# Shaping a nanobody interface on an anti-sigma factor antagonist

The target is an anti-sigma factor antagonist from Nitrospinota: MASQGIEIAKANNNGIVSLSLKGYMDMNSSPDVREVLTQHFGGGTKAIIVDLSEVPYIDSSGIATLVEGLQWSHSSEKKFRLVGLTPTVKDIFEIARLLQVFEVFGTLEEATQGV

The starting binder is a nanobody of 119 residues: EVQLVESGGGLVKPGGSLRLSCAASGFTFMISPMAWFRQAPGKEREFVSKIEWDGSTEYADSVKGRFTISRDNAKNSLYLQMNSLRAEDTAVYYCAREPPTPHGSRYIWGQGTLVTVSS

Modelled complex:
Amino acid sequence: MASQGIEIAKANNNGIVSLSLKGYMDMNSSPDVREVLTQHFGGGTKAIIVDLSEVPYIDSSGIATLVEGLQWSHSSEKKFRLVGLTPTVKDIFEIARLLQVFEVFGTLEEATQGV
Amino acid sequence: EVQLVESGGGLVKPGGSLRLSCAASGFTFMISPMAWFRQAPGKEREFVSKIEWDGSTEYADSVKGRFTISRDNAKNSLYLQMNSLRAEDTAVYYCAREPPTPHGSRYIWGQGTLVTVSS
């Protein structure tokens, strides 16, 4: 829904959960992304991969949501990986000095290797 | 292994200043919320200040305007600048890491550094 700002497609392959996001990650949409993320930090989940290739913009709320996911992954000893940063989103991560703390990949296939 | 090592405590007169440091290792410091707590003799440990990964800060009312929390991510270090110290600030000060989970947080503590404010 455009007013909520983001579509979230979920897949789980043997404990590798992928979340494919489409739309802006902002104050209106990030709570929905956060809720989906919280559902996957348990059980047999080995890795959570967030595909950002259809996310043309992210603001501080969206960044905070992804940082929370990374924090949770460290606390639960699960992998948390990002895929497909668009040029604008990548620049935003660079300004926030976050590129070096996230595992970032070009493709979903690359992000599932070594899991 | 997570390690938090506080330093900078000592004896200081009322109205004086101290700067506490906490050297951190064993975790990704840059994205971790960090906090200072203190415990006076015979009292419960109480919140002093917190700093988030993005630099935003929170202070207990009793220290606002006098204490400043800061972090240096390049040095994996947390700081507390304490000005205008009062006798009631006497306590063991603890560096704390708050590793959040979706179900809440639990603190991991350093060993503490003693601050005594006395004439």

The site is largely helical, and all three of the nanobody's binding loops reach it. In CDR1, binder M30 rests on target V101, while binder I31 lies against target L70, Q71 and V101 and hydrogen-bonds to Q71 through its backbone. In CDR2, binder W53 covers a hydrophobic patch formed by target I63, A64, V67 and L98. In CDR3, binder P100 sits against target Q71 and makes a backbone hydrogen bond to target S75, and binder P102 meets target T38 and W72.

All structures and binding effects described here are computed, not measured. Residues are numbered sequentially along each chain, without an antibody numbering scheme. Mutations are always in the binder, and each design is built on the best design so far, initially the starting nanobody.

## The CDR loops on the helical face

In the M30Y/T101I/P102V variant, predicted recognition of the target is poorer. The mutations put a bulky aromatic ring in place of the flexible methionine on target V101, and remove the proline ring from target T38 and W72. Binder T101 only grazes target W72 and S75 to begin with. The variant cannot be placed reliably on the target, and no single mutation can be blamed.

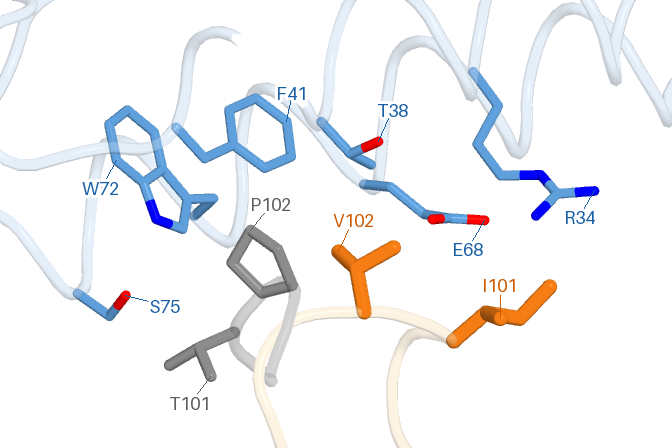
P102V and T101I near target T38, F41, W72 and S75, with old side chains in gray, new ones in orange and target residues in blue. Each close-up shows one of several predicted models, with close polar atoms joined by dashes; the text goes by what most predictions agree on, which may be fewer bonds.

Relative to the best design so far, W53F/T101S is predicted to bind worse. Phenylalanine is still aromatic but offers less surface than tryptophan to the patch around target V67 and L98. Reduced coverage is a plausible cause, although the new contacts are uncertain and the serine may contribute.

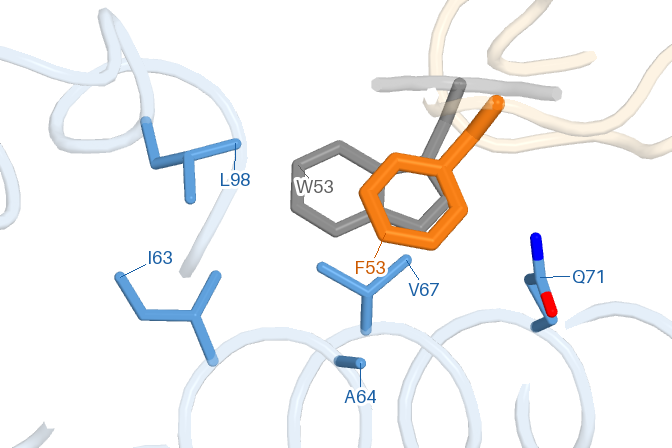
W53F beside target I63, A64, V67 and L98.

Predicted affinity for the T28V variant goes down. Binder T28 lightly brushes target H74 and V101. Valine has nearly the same shape, with a methyl group in place of the hydroxyl, so some polarity may be useful at this edge. There is no dependable structure of the variant complex to confirm this.

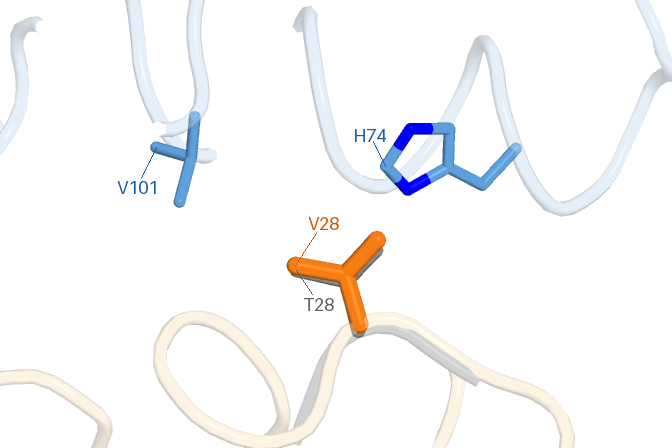
T28V beside target H74 and V101.

Swapped into the best design so far, P33S/W53P/T101R is expected to impair binding. Binder P33 and T101 make only glancing contacts, whereas W53 spans the hydrophobic patch. Proline cannot reach as far and also restricts the backbone, which makes it the likeliest culprit, though the variant's position is unresolved.

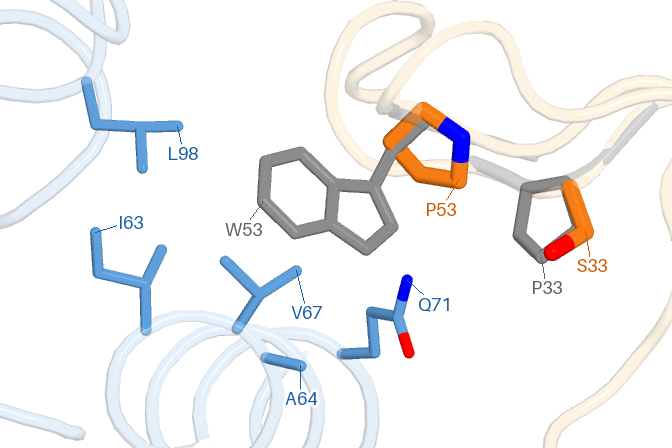
W53P and P33S, laid onto the earlier design's pose, near target I63, V67, Q71 and L98.

In the T28Y/P100H variant, modelled recognition is poorer. Tyrosine adds bulk near target H74, and histidine replaces the proline that lies on target Q71 and bonds to S75. No clear binding arrangement emerges, but losing the ring could loosen this stretch of CDR3.

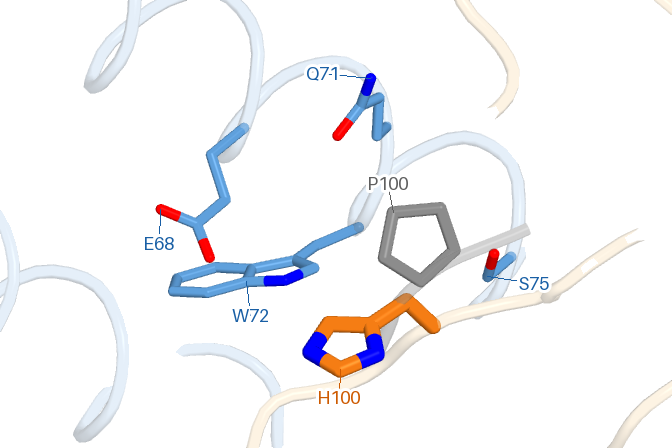
P100H among target E68, Q71, W72 and S75.

Compared with the best design so far, Y107F is expected to bind about the same. Binder Y107 has no persistent contact with the target, so its hydroxyl may matter little. This variant also lacks a reliable placement, a reminder that an uncertain structure need not mean a poorer outcome. The mutation is not kept.

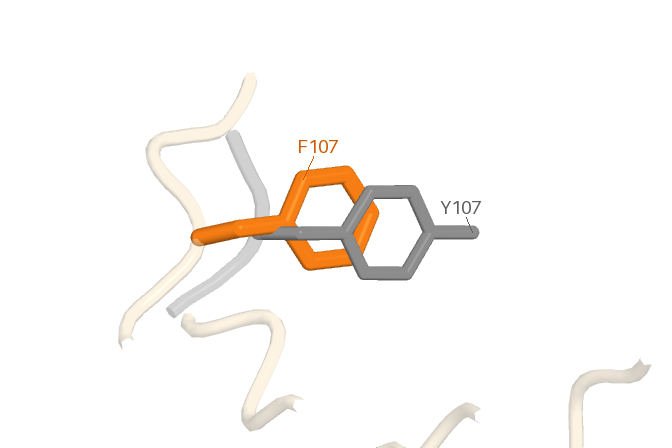
Y107F, with no target residue close enough to be drawn.

Predicted affinity for P33T/W53T goes down. A small, partly polar threonine seems a poor substitute for tryptophan on the hydrophobic patch. Binder P33, at the margin of target Q71, changes too, and without trustworthy new contacts the cause remains open.

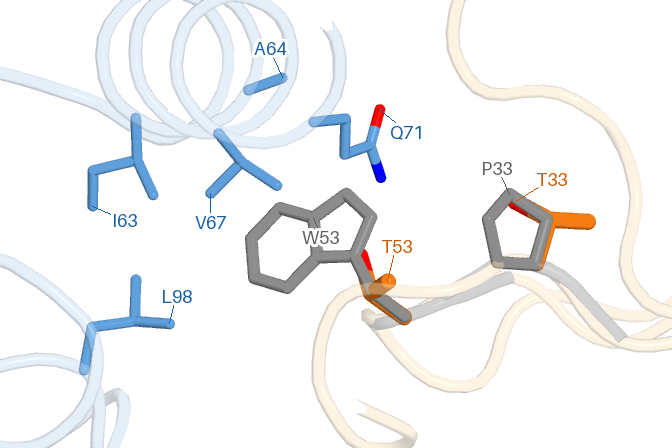
W53T and P33T, laid onto the earlier design's pose, near target I63, V67, Q71 and L98.

Introduced into the best design so far, T28L/M30W/P102V is predicted to weaken binding. Both CDR1 side chains grow near target V101, where they may crowd each other, and the proline on target T38 and W72 is again lost. Either effect could matter, since the variant's fit is undetermined.

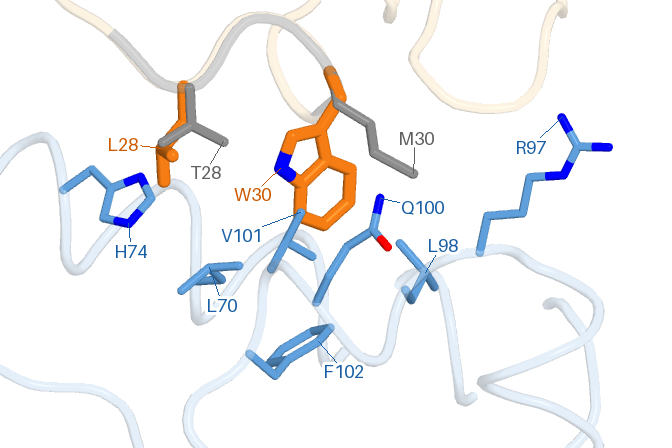
M30W and T28L, laid onto the earlier design's pose, near target L70, H74, L98 and V101.

## CDR3 beside target W72 and S75

In the P33E/P99A/P102G variant, computed recognition is poorer. Binder P33 and P99 only skim target Q71 and S75, respectively, but glycine at 102 leaves no side chain for target T38 and W72. Removing prolines may also make the loops more mobile. The new contacts are unknown, and the starting nanobody remains the best design so far.

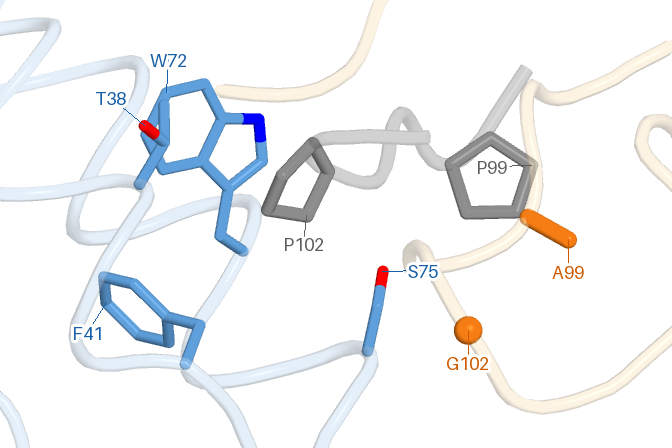
P102G and P99A, laid onto the earlier design's pose, near target T38, F41, W72 and S75.

Relative to the best design so far, T28G/P99L/P102A is predicted to bind far better. Binder A102 retains the packing on target T38 and W72, L99 touches target S75 as lightly as proline does, and G28 makes no lasting contact. The gains appear elsewhere: binder P33 now settles against target Q71, and the backbone of binder T101 hydrogen-bonds to target W72. Replacing the CDR3 prolines may let the loop seat differently, although the mutations are not tested separately. All three are carried forward.

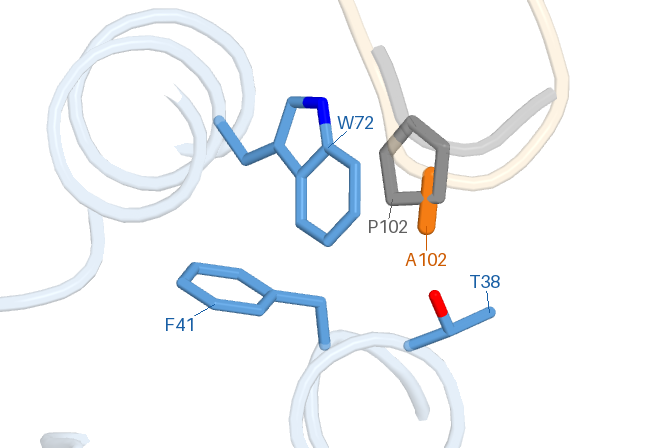
P102A beside target T38, F41 and W72.

## The hydrophobic patch and the surface around target Q71

Predicted affinity for the W53M variant goes down sharply. In the best design so far, binder W53 lies on target I63, V67 and L98, whereas the methionine variant has no well-defined placement. Because this mutation stands alone and methionine is also hydrophobic, it suggests that the patch needs the breadth and rigidity of the indole ring.

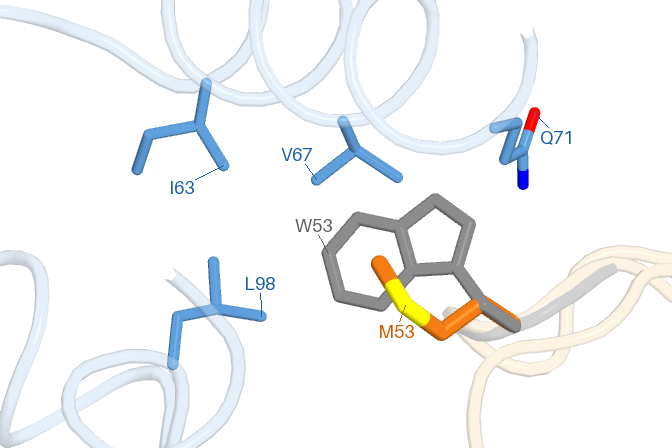
W53M, laid onto the earlier design's pose, near target I63, V67, Q71 and L98.

Swapped into the best design so far, M30L/T101L/A102W is expected to impair binding severely. It alters the side chain on target V101, the residue whose backbone bonds to target W72, and the alanine against target T38 and W72. Tryptophan may be too large for the alanine's place, but the complex is too uncertain to show this.

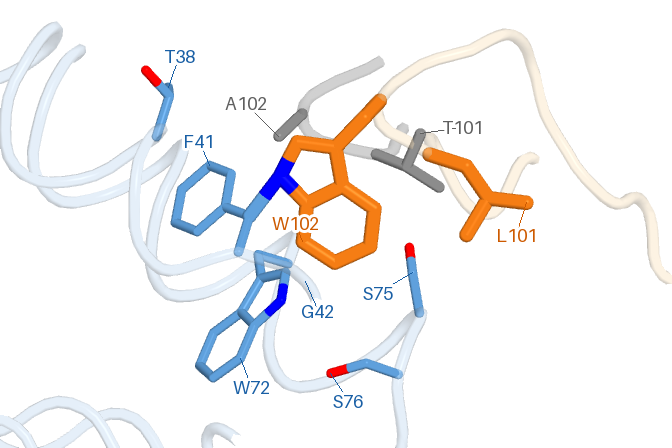
A102W and T101L near target T38, F41, W72 and S75.

In the E52F/T101E/R106K variant, predicted recognition is far poorer. Before mutation, binder E52 grazes target Q71, T101 bonds to target W72, and R106 hydrogen-bonds to the backbone of target S75. The shorter lysine might miss that bond, and a new charge at 101 might disturb the loop. With no reliable geometry, both ideas are tentative.

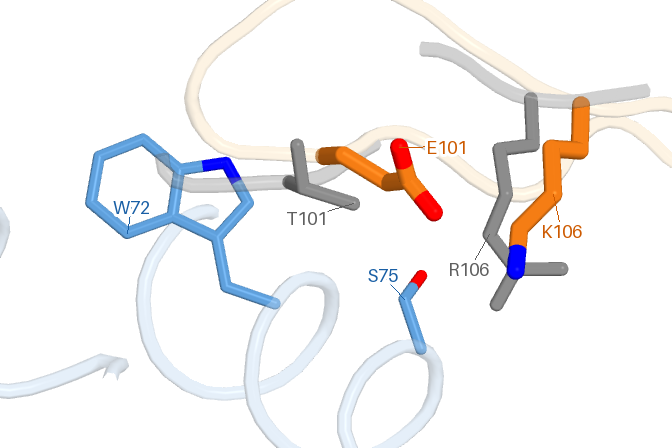
T101E and R106K beside target W72 and S75.

Against the best design so far, E52H/P100N is expected to bind far worse. Binder E52 has little contact to lose, while P100 engages both target Q71 and S75. That points toward the proline, though the mutations come together and their new contacts cannot be established.

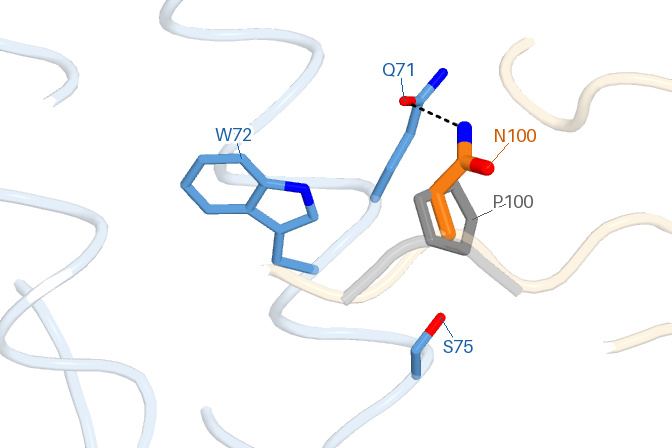
P100N beside target Q71, W72 and S75.

Predicted affinity for P100Q alone falls steeply, which isolates the effect of this position. Glutamine still has a backbone carbonyl to offer target S75, so the loss probably involves the proline ring, which lies on target Q71 and may hold that carbonyl in place. Where the glutamine would sit is unclear.

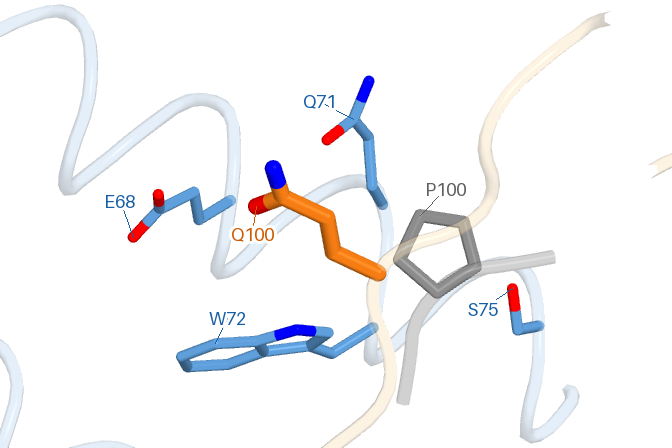
P100Q among target E68, Q71, W72 and S75.

## Contacts with target V101, T38 and Q71

Swapped into the best design so far, G28T is predicted to boost binding. Where glycine has no steady contact, the restored threonine presses against target V101, and binder W53 regains its contact with target A64. The earlier large gain therefore seems to arise despite T28G. Threonine's advantage over both glycine and valine suggests that modest bulk and a hydroxyl each help. T28 is carried forward with L99 and A102.

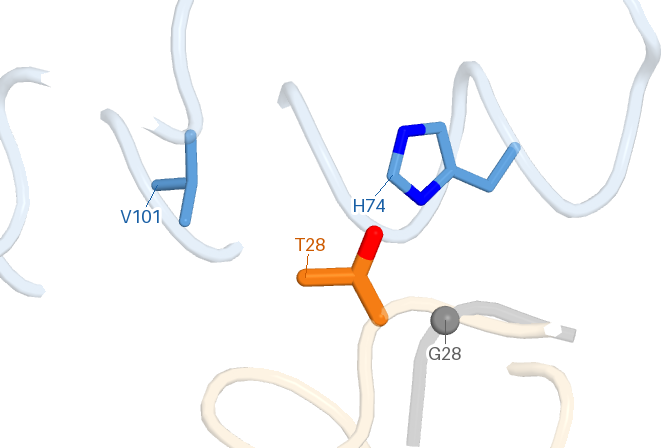
G28T beside target H74 and V101.

In the A102F/H103Y variant, modelled recognition is poorer. Binder F102 keeps alanine's contact with target T38 but loses target W72, and Y103 gives up histidine's faint contact with target T38 and F41. The backbone bond from binder T101 to target W72 also disappears, as does the packing of binder W53 on target I63. The larger rings may push CDR3 outward and tilt the nanobody. Neither mutation is kept.

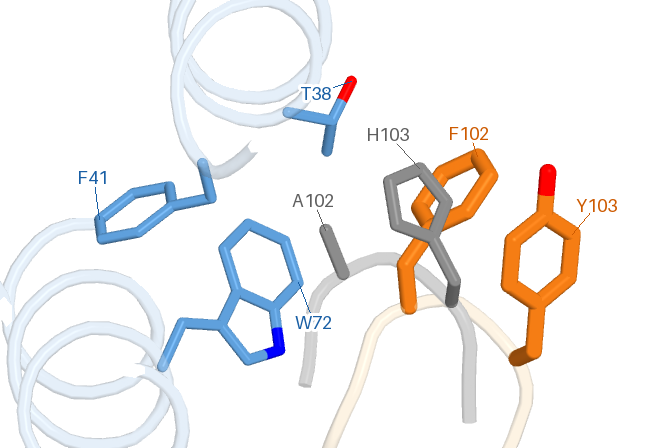
A102F and H103Y near target T38, F41 and W72.

Relative to the best design so far, E52D/A102P is predicted to bind better. Binder E52 has no stable contact at this stage, but the shorter D52 hydrogen-bonds to target Q71. Binder P102 keeps the packing on target T38 and W72 and extends it to F41, while binder T101 loses its backbone bond to target W72. The new contacts apparently outweigh that loss, though the credit cannot be divided. Both mutations are kept.

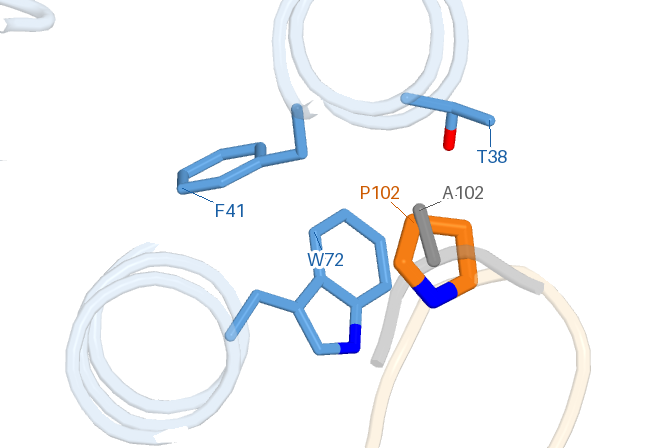
A102P beside target T38, F41 and W72.

## The complete interface

This design is the best overall: EVQLVESGGGLVKPGGSLRLSCAASGFTFMISPMAWFRQAPGKEREFVSKIDWDGSTEYADSVKGRFTISRDNAKNSLYLQMNSLRAEDTAVYYCARELPTPHGSRYIWGQGTLVTVSS

It is predicted to bind far better than the starting nanobody, and its interface is modelled with confidence. Because binder positions 28 and 102 return to their original residues, the net change is only E52D/P99L. Binder L99 now lies against target S75 and hydrogen-bonds to it through the backbone. L99 is present in every improved design, but neither mutation is tested alone.

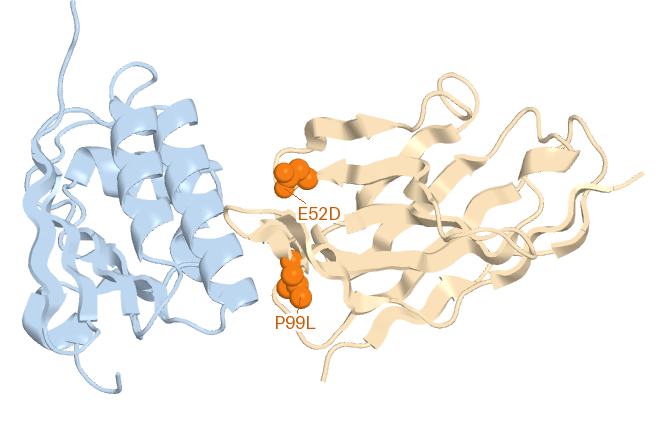
The final complex, with the target in pale blue, the binder in pale orange and the side chains that differ from the start, E52D and P99L, as orange spheres.

## What the target wants from a binder

The predictions most clearly favor tryptophan at binder position 53, spread over target I63, A64, V67 and L98, and proline at binder position 100, against target Q71 and S75. A lone substitution at either causes a large predicted loss.

Around these anchors, they favor a small hydroxyl-bearing threonine at binder position 28, with hydrophobic M30 and I31 joining it on target V101. Target Q71 is met by binder I31, P33 and the short carboxylate of D52. In CDR3, the favored combinations have leucine at 99 and a compact proline or alanine at 102, facing target T38 and W72.

The predictions argue against smaller or more flexible side chains at binder position 53, polar replacements for P100, and valine or glycine at 28. Designs with aromatic residues at 30 or 102, or with glycine or valine at 102, also fare poorly, as do those that replace binder P33 or T101. These latter cautions are less certain, because each comes from designs that carry several mutations at once.